Side-chain swaps in a minibinder against a GreA/GreB family elongation factor

The binder covers a largely nonpolar surface made of the end of a helix, the proline-containing loop that follows it, and neighboring loops. This surface belongs to the target, a GreA/GreB family elongation factor from a Myxococcales bacterium, and the binder is a minibinder of 82 residues. All structures and changes in binding described here are computed, and none is measured at the bench.

Target sequence: MDKRALYETLKGIVRRDLATAVAAAKATKEGATHEENKPENDKDTRAIEASYLAGAQGERVRELEQTLAVLEALPSRALPPDAPVGAGAVVRLSTGRDELVCLVALAGGGLKTTFEGAPIQVVSTKSPLGSALVGAHVDDEVEVELGKTTRTYTVLSIE

Starting binder sequence: MEEIYKYFSYYDKDYLDKMIEIAEEFFEETPEEEQTFENFLKFLSKKMDEDPNFDYGRFDLKSLMKFFEMYKEYYEEEKANQ

Structure prediction before any mutation:
Amino acid sequence: MDKRALYETLKGIVRRDLATAVAAAKATKEGATHEENKPENDKDTRAIEASYLAGAQGERVRELEQTLAVLEALPSRALPPDAPVGAGAVVRLSTGRDELVCLVALAGGGLKTTFEGAPIQVVSTKSPLGSALVGAHVDDEVEVELGKTTRTYTVLSIE
Amino acid sequence: MEEIYKYFSYYDKDYLDKMIEIAEEFFEETPEEEQTFENFLKFLSKKMDEDPNFDYGRFDLKSLMKFFEMYKEYYEEEKANQ
């Protein structure tokens, strides 16, 4: 699969979400302090952005910025056929009934896209599934506890 | 430096030695105003592309951020003592 194009698709999604979060934070600040005239220049964008780094809106913006930085830092090289799962690996898993295609990354868990006709989701290395996958090889079984159930995944391919 | 090895003692020493070597290169090559975690991530990705035996993904994001913070503090202390 074209991993570079996949990365760009995912980054596009995060950039859009980030722009929305920044705009929402900016609108809230302006609404609270707006009395009359609007600024006519773009130089205030950096100052407004800096003032929004406090509070819950700032936390969302920082989270999205970290996710984008993580996606921008994903390795671009092709993995060897016998490589273990690591950052940037696209992993196909079997649950016995269904198949799941995941991109493993340090952040961005829950991101989803349809790419080359297949659904792909990002799995964070912090999540139960992601942490169990790191270091696994093709044909390995990984076990993940979800409440009282244990789910077993078989690694079908790594690329 | 000893504090970093103690804090991350559950990683292989060889792996941690490699991470420290890369961090040293990053801080030596990077202007102070660009010594950010975001730029460190990009530097790690470049090293991963160059070395097939290296994978920074053994850290989770929170641990990697902590590693960066601790090394930056160490680097700045060493710089201030010179």
């Amino acid at each position: 699969m074209d991993k570079r194009a996949l990365y760009e698709t995912l980054k596009g999604i995060v950039r859009r979400d980030l722009a929305t979060a920044v705009a929402a934070a900016k609108a809230t600040k302006e609404g609270a302090t707006h009395e009359e005239n609007k600024p006519e220049n773009d130089k205030d964008t950096r100052a407004i952005e800096a003032s929004y780094l406090a509070g819950a809106q700032g936390e969302r913006v920082r989270e999205l910025e970290q996710t984008l930085a993580v996606l921008e830092a994903l390795p671009s090289r092709a993995l060897p056929p016998d490589a273990p799962v690591g950052a940037g690996a696209v992993v196909r898993l079997s649950t016995g009934r269904d198949e799941l295609v995941c991109l493993v990354a340090l952040a961005g868990g829950g991101l989803k896209t349809t790419f080359e006709g297949a659904p792909i989701q990002v799995v964070s290395t912090k999540s139960p599934l992601g942490s169990a996958l790191v270091g696994a090889h093709v044909d390995d079984e990984v076990e993940v506890e979800l409440g009282k159930t244990t789910r077993t995944y078989t690694v079908l391919s790594i690329e | 430096m000893e504090e970093i090895y103690k804090y991350f003692s559950y990683y292989d020493k060889d792996y941690l030695d490699k991470m420290i070597e890369i961090a040293e290169e990053f801080f030596e090559e990077t202007p102070e105003e660009e010594q950010t975690f975001e730029n460190f991530l990009k530097f790690l990705s470049k090293k991963m592309d160059e070395d097939p035996n290296f994978d920074y993904g053994r850290f989770d994001l929170k641990s990697l951020m902590k590693f960066f913070e601790m090394y930056k503090e160490y680097y700045e202390e060493e710089k201030a003592n010179q």

In the starting model, the binder's third helix lies along the target helix, with E38 against target A69 and L41 against target A69 and V70. Binder S45 hydrogen-bonds to the backbone of target A73 and L74. Binder M48 rests on target P75 and bonds through its own backbone to target R77, whose backbone in turn bonds to binder D49. In the binder's next loop, D55 meets target G86, and Y56 sits against target A87 and L106. The binder's fourth helix places L61 on target V70 and L106, and M65 on target Q66. This design is the first running best.

1. Applied to this binder, L41F+Y56F is predicted to be detrimental to binding. Before the swaps, L41 contacts target A69 and V70, and Y56 contacts target A87 and L106. Afterward the binder has no reliable placement, so there are no new contacts to read. A rigid ring may fit poorly at position 41, or the tyrosine hydroxyl may matter at 56, but this variant cannot separate the two.

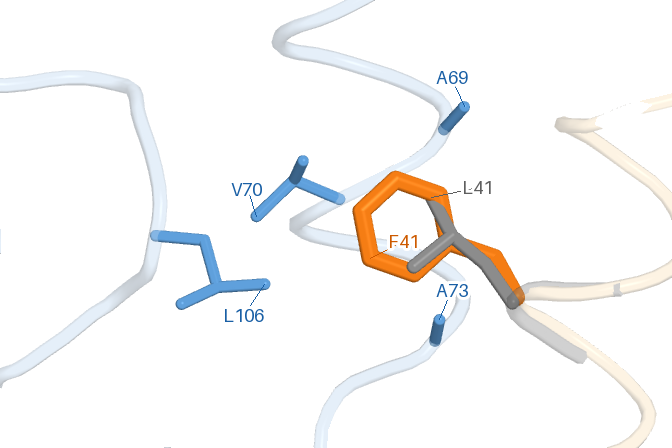
L41F overlaid on the earlier pose, with the old side chain gray, the new one orange, and target A69, V70, A73 and L106 blue. These views use one predicted model apiece and draw its polar contacts as dashes; a bond that most other predictions lack is treated as absent in the text.

2. There is reason to expect that F54Y makes binding weaker. F54 is a binder loop residue with no consistent target contact, yet with one added hydroxyl the modelled complex becomes uncertain. The contacts do not explain this, though an effect on the loop's own shape is possible.

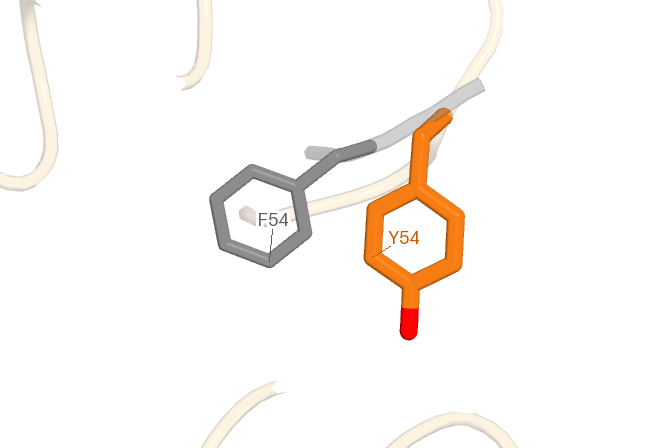
F54Y overlaid on the earlier pose, with no target residue near enough to draw.

3. With E38L+D60N, the binder likely ranks below the running best in predicted binding. E38 originally leans on target A69, while loop residue D60 only grazes target T125. The variant loses both negative charges and finds no dependable position on the target. Leucine might seem a natural partner for alanine, but any benefit is invisible here, and either swap could be responsible.

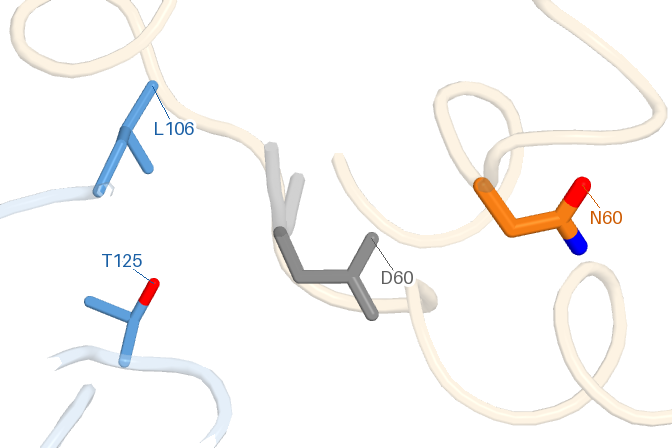
D60N overlaid on the earlier pose, beside target L106 and T125.

4. Taken on its own, N53Q appears to be binding-neutral in the prediction. N53, in the binder loop, makes no lasting contact, and the longer glutamine just reaches target D82, A83 and P84. Binder L41 also gains a contact with target A73. These additions seem too small to matter, and the starting design remains the running best.

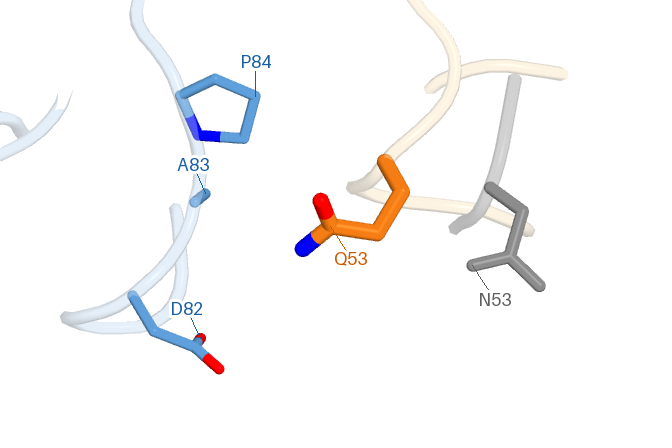
N53Q with target D82, A83 and P84.

5. Bearing P52R+L61K, the binder is predicted to bind the target less strongly. Loop residue P52 originally brushes target R77, and L61 nestles against target V70 and L106. No trustworthy arrangement emerges for the variant. Lysine would bring a charge into a nonpolar contact, while arginine would free a constrained loop and add positive charge near target R77. Either is a plausible cost.

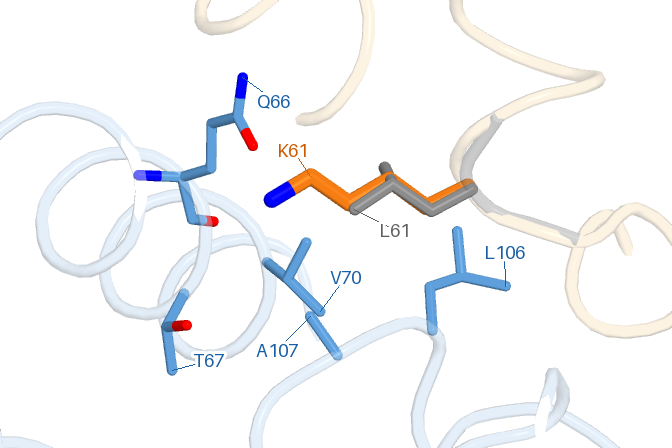
L61K overlaid on the earlier pose, among target Q66, T67, V70, L106 and A107.

6. S45G+M65I probably makes no difference to predicted binding. Glycine gives up the serine's hydrogen bonds to the backbone of target A73 and L74 and only skims target A73 and P75. I65 touches target Q66 more lightly than methionine does. Elsewhere, binder L41, P52 and L61 gain contacts with target A73, P80 and Q66, respectively. Gains may offset losses, and neither swap is carried forward from this variant.

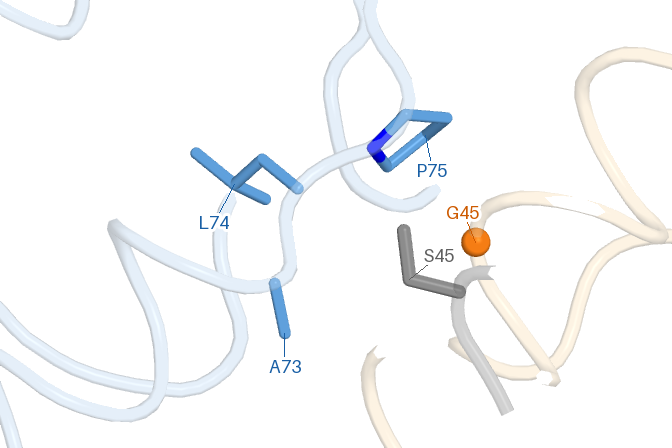
S45G with target A73, L74 and P75.

7. Applied to the running best, S45D+D55E is predicted to harm binding. S45 starts out bonded to the backbone of target A73 and L74, and D55 lies against target G86, but the variant's placement is unresolved. Serine can donate a hydrogen bond to the carbonyls exposed at a helix end, whereas a charged aspartate cannot and may be repelled. The longer glutamate at 55 could also contribute.

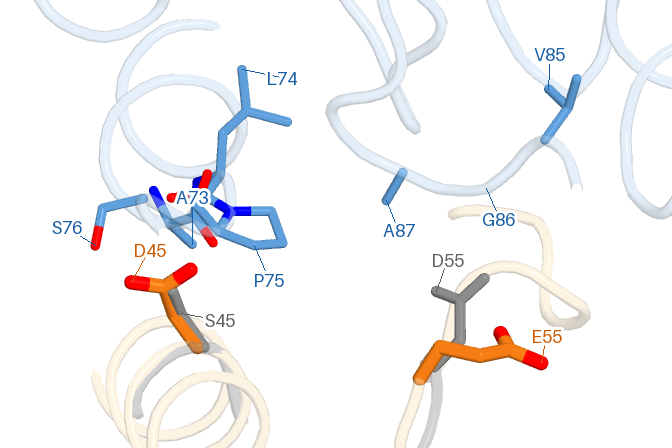
S45D+D55E overlaid on the earlier pose, near target A73, L74, P75, G86 and A87.

8. P52M is expected to make binding neither stronger nor weaker. Proline's light touch on target R77 gives way to methionine resting on target P80. The binder loop seems to tolerate losing its proline, but the new nonpolar contact brings no clear benefit. The starting design stays the running best.

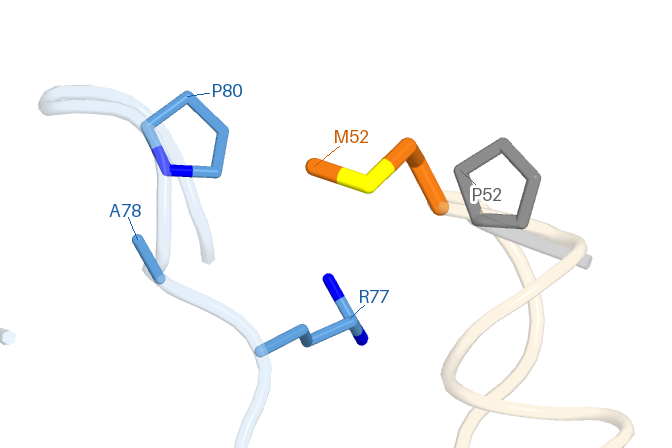
P52M with target R77, A78 and P80.

9. With K42L+N53Q, the binder likely ranks above the running best in predicted binding. On the binder's third helix, K42 scarcely reaches target A73, whereas L42 sits firmly against it. Binder M48 also gains target A87, and binder L61 gains target Q66. Position 53 has no steady contact before or after, and N53Q alone is neutral in variant 4. The leucine is therefore the likelier cause, plausibly because it covers the alanine's methyl group better than a flexible, charged lysine. Both swaps are carried forward.

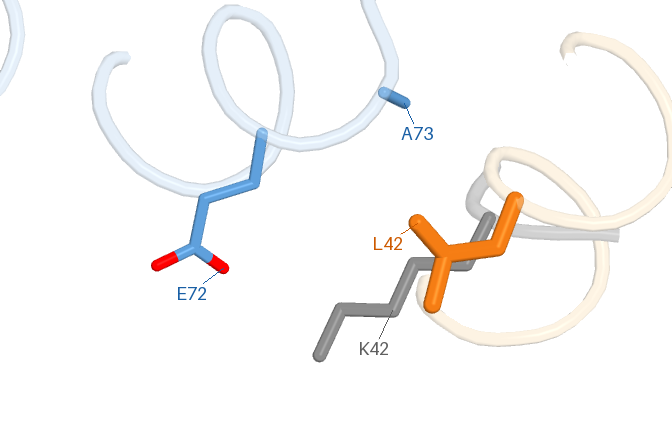
K42L with target E72 and A73.

10. Taken on its own, M48A appears to favor binding strongly in the prediction. Methionine at this third-helix position spans target P75 and A87, and alanine keeps only P75. Binder S45 and Y56 now also press against that proline, while S45 loses its packing against target A73 and Y56 loses a hydrogen bond to the A73 backbone. A reasonable inference is that methionine is too bulky here, and that trimming it lets its neighbors close around the proline ring. M48A joins the running best.

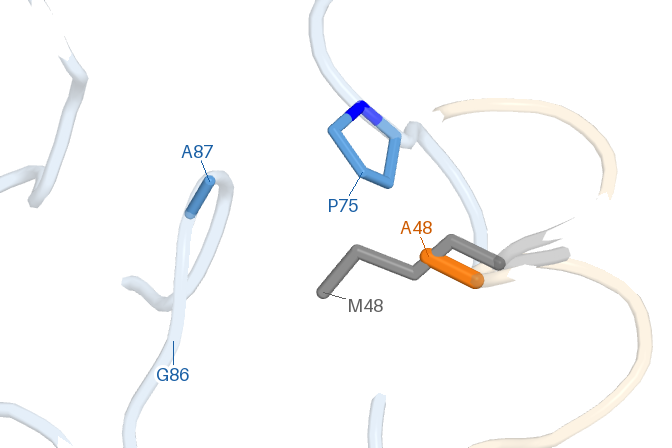
M48A with target P75, G86 and A87.

11. Bearing G57A+R58K, the binder is predicted to bind more strongly. In the binder loop, G57 makes only glancing contact with target L106, T125 and V134, while A57 settles against target G86, A87 and V134. Position 58 just brushes target V134 as either arginine or lysine. The contacts suggest that the new methyl group fills a small gap, and it may also stiffen the loop, but neither swap is tested alone. Both are kept.

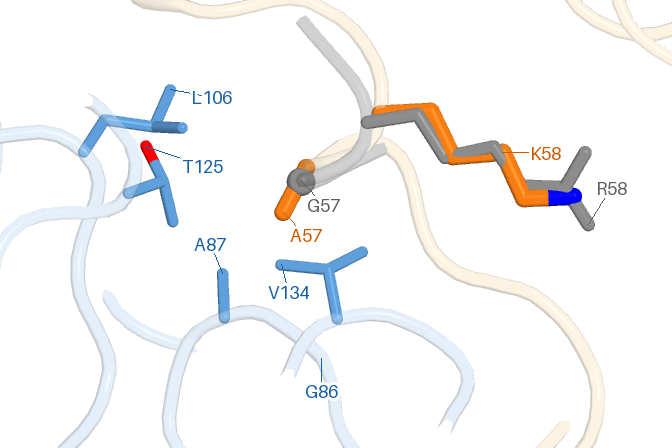
G57A+R58K with target G86, A87, L106, T125 and V134.

12. L41D probably impairs binding, and the predicted loss is large. In the running best, L41 lies only lightly against target A69, V70, A73 and L106, yet with aspartate no convincing complex is modelled. All of those neighbors are nonpolar, so a carboxylate would presumably shed water with nothing to compensate. Even a light contact can demand a particular chemistry.

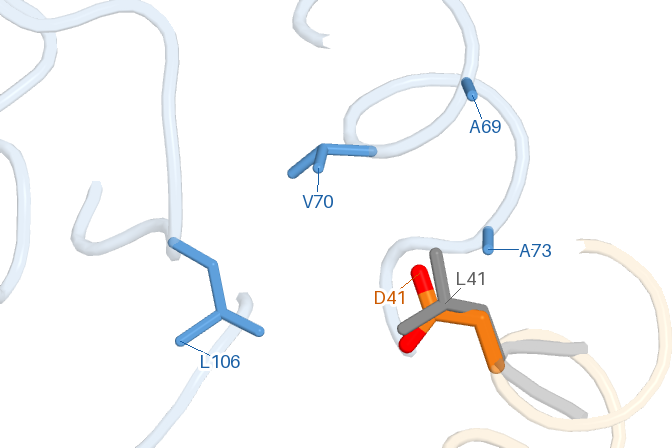
L41D overlaid on the earlier pose, facing target A69, V70, A73 and L106.

13. Applied to this binder, D60I+L61S is predicted to be highly detrimental to binding. D60 has only a marginal contact with target T125, but L61 fits against target Q66, V70 and L106. The variant cannot be placed with confidence. A small polar serine would likely leave that patch poorly covered, in line with the loss seen with lysine in variant 5, although both results involve a second swap.

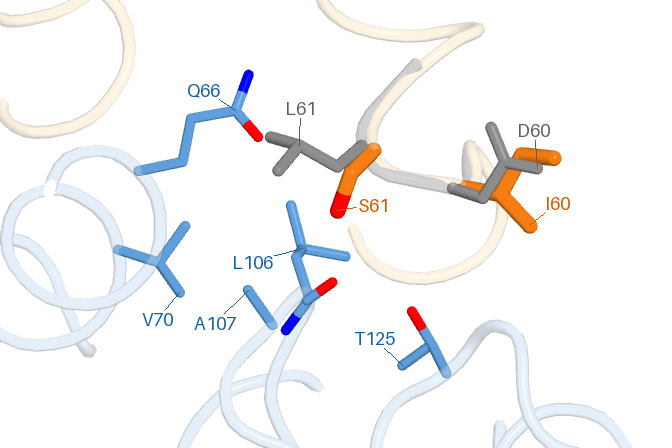
D60I+L61S overlaid on the earlier pose, with target Q66, V70, L106, A107 and T125.

14. There is reason to expect that E38A+L61V leaves binding about as strong as before. Alanine drops the faint contact of E38 with target A69. V61 keeps target Q66, V70 and L106, adds target A107, and forms a backbone-to-backbone hydrogen bond with L106. Binder L41 and D60 gain contacts with target A69 and K126, respectively, and the backbone of binder F59 bonds to target T125. Position 61 seems to accept a smaller side chain that stays nonpolar, but the added contacts yield no clear gain, and the running best is unchanged.

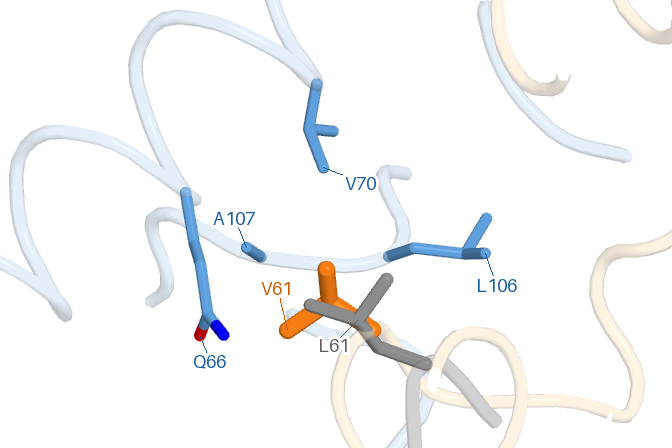
L61V with target Q66, V70, L106 and A107.

15. With S45G, the binder likely ranks above the running best in computed binding. Serine bonds to the backbone of target A73 and L74 and rests on target P75, whereas glycine only grazes A73 and P75. Binder Y56 also loses target P75, and binder A57 loses target A87, so the contacts do not account for the gain. Less bulk may ease the helix's fit. The same swap is part of neutral variant 6, where M65I or the still bulky M48 could mask a benefit. S45G is carried forward.

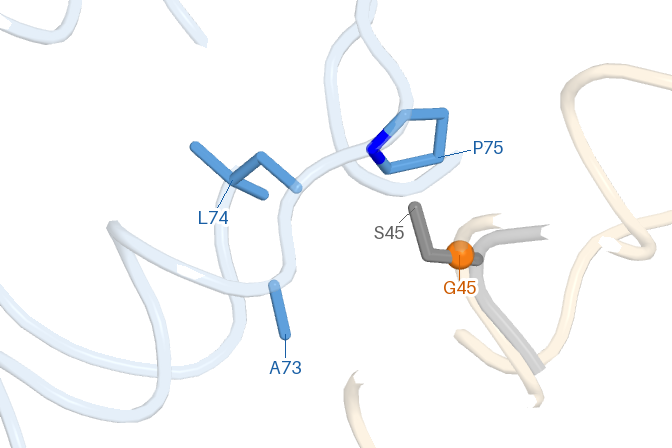
S45G beside target A73, L74 and P75.

16. Taken on its own, Y56E appears to disfavor binding severely in the prediction. The tyrosine in the binder loop lies across target A87 and L106, and with glutamate the binder has no well-defined position. The likely reason is that a broad ring suited to these nonpolar side chains is replaced by a charge that is costly to bury. The swap is dropped.

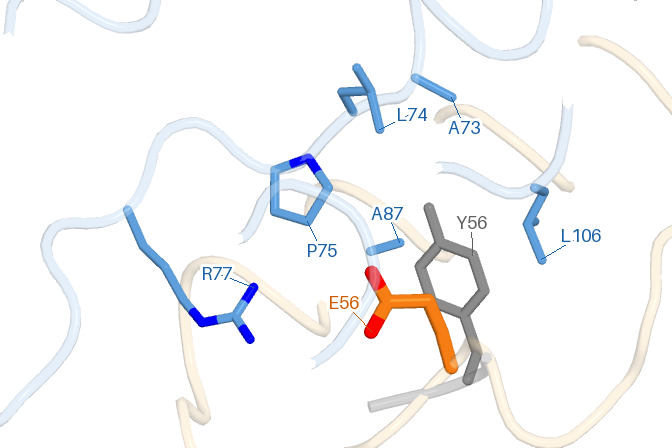
Y56E with target A73, L74, P75, R77, A87 and L106.

The overall best is variant 15, which carries K42L+S45G+M48A+N53Q+G57A+R58K. It is predicted to bind far better than the starting design, and its interface is modelled with confidence.

Final binder sequence: MEEIYKYFSYYDKDYLDKMIEIAEEFFEETPEEEQTFENFLLFLGKKADEDPQFDYAKFDLKSLMKFFEMYKEYYEEEKANQ

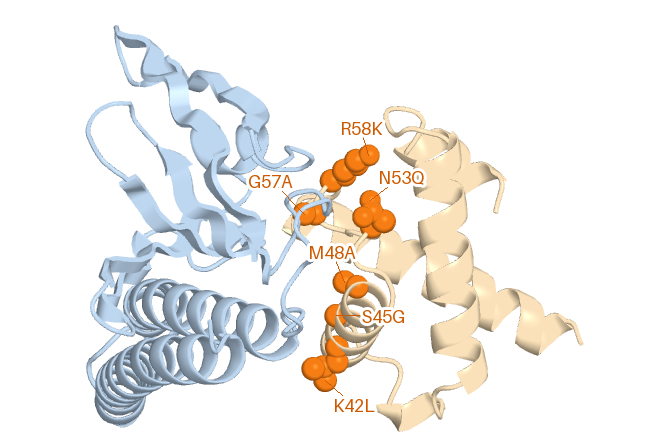
The whole final complex, with the target pale blue, the binder pale orange, and side chains that differ from the start as orange spheres.

Against this target, the predictions favor a close, mostly nonpolar fit. Aliphatic binder side chains cover the target helix: L41 on target V70, L42 on target A73, and L61 on target Q66 and V70 as well as nearby L106, with valine apparently tolerated at 61. Where the binder passes target P75, small residues are favored, above all alanine at 48 and, in that setting, glycine at 45. Binder D49 supplies hydrogen bonds to the backbone of target S76 and R77, though no variant tests it. In the binder loop, Y56 covers target A87 and L106, A57 fits against target G86 and V134, and D55 also meets G86. Binder P52 rests on target R77 and P80, and methionine there is neutral in the starting design.

The predictions argue most clearly against acidic side chains at binder positions 41 and 56, and also against tyrosine at 54. With less certainty, since the swaps come in pairs, they disfavor a polar or charged residue at 61, aspartate at 45, and replacing D60. They favor matching size and polarity to this surface over simply adding contacts.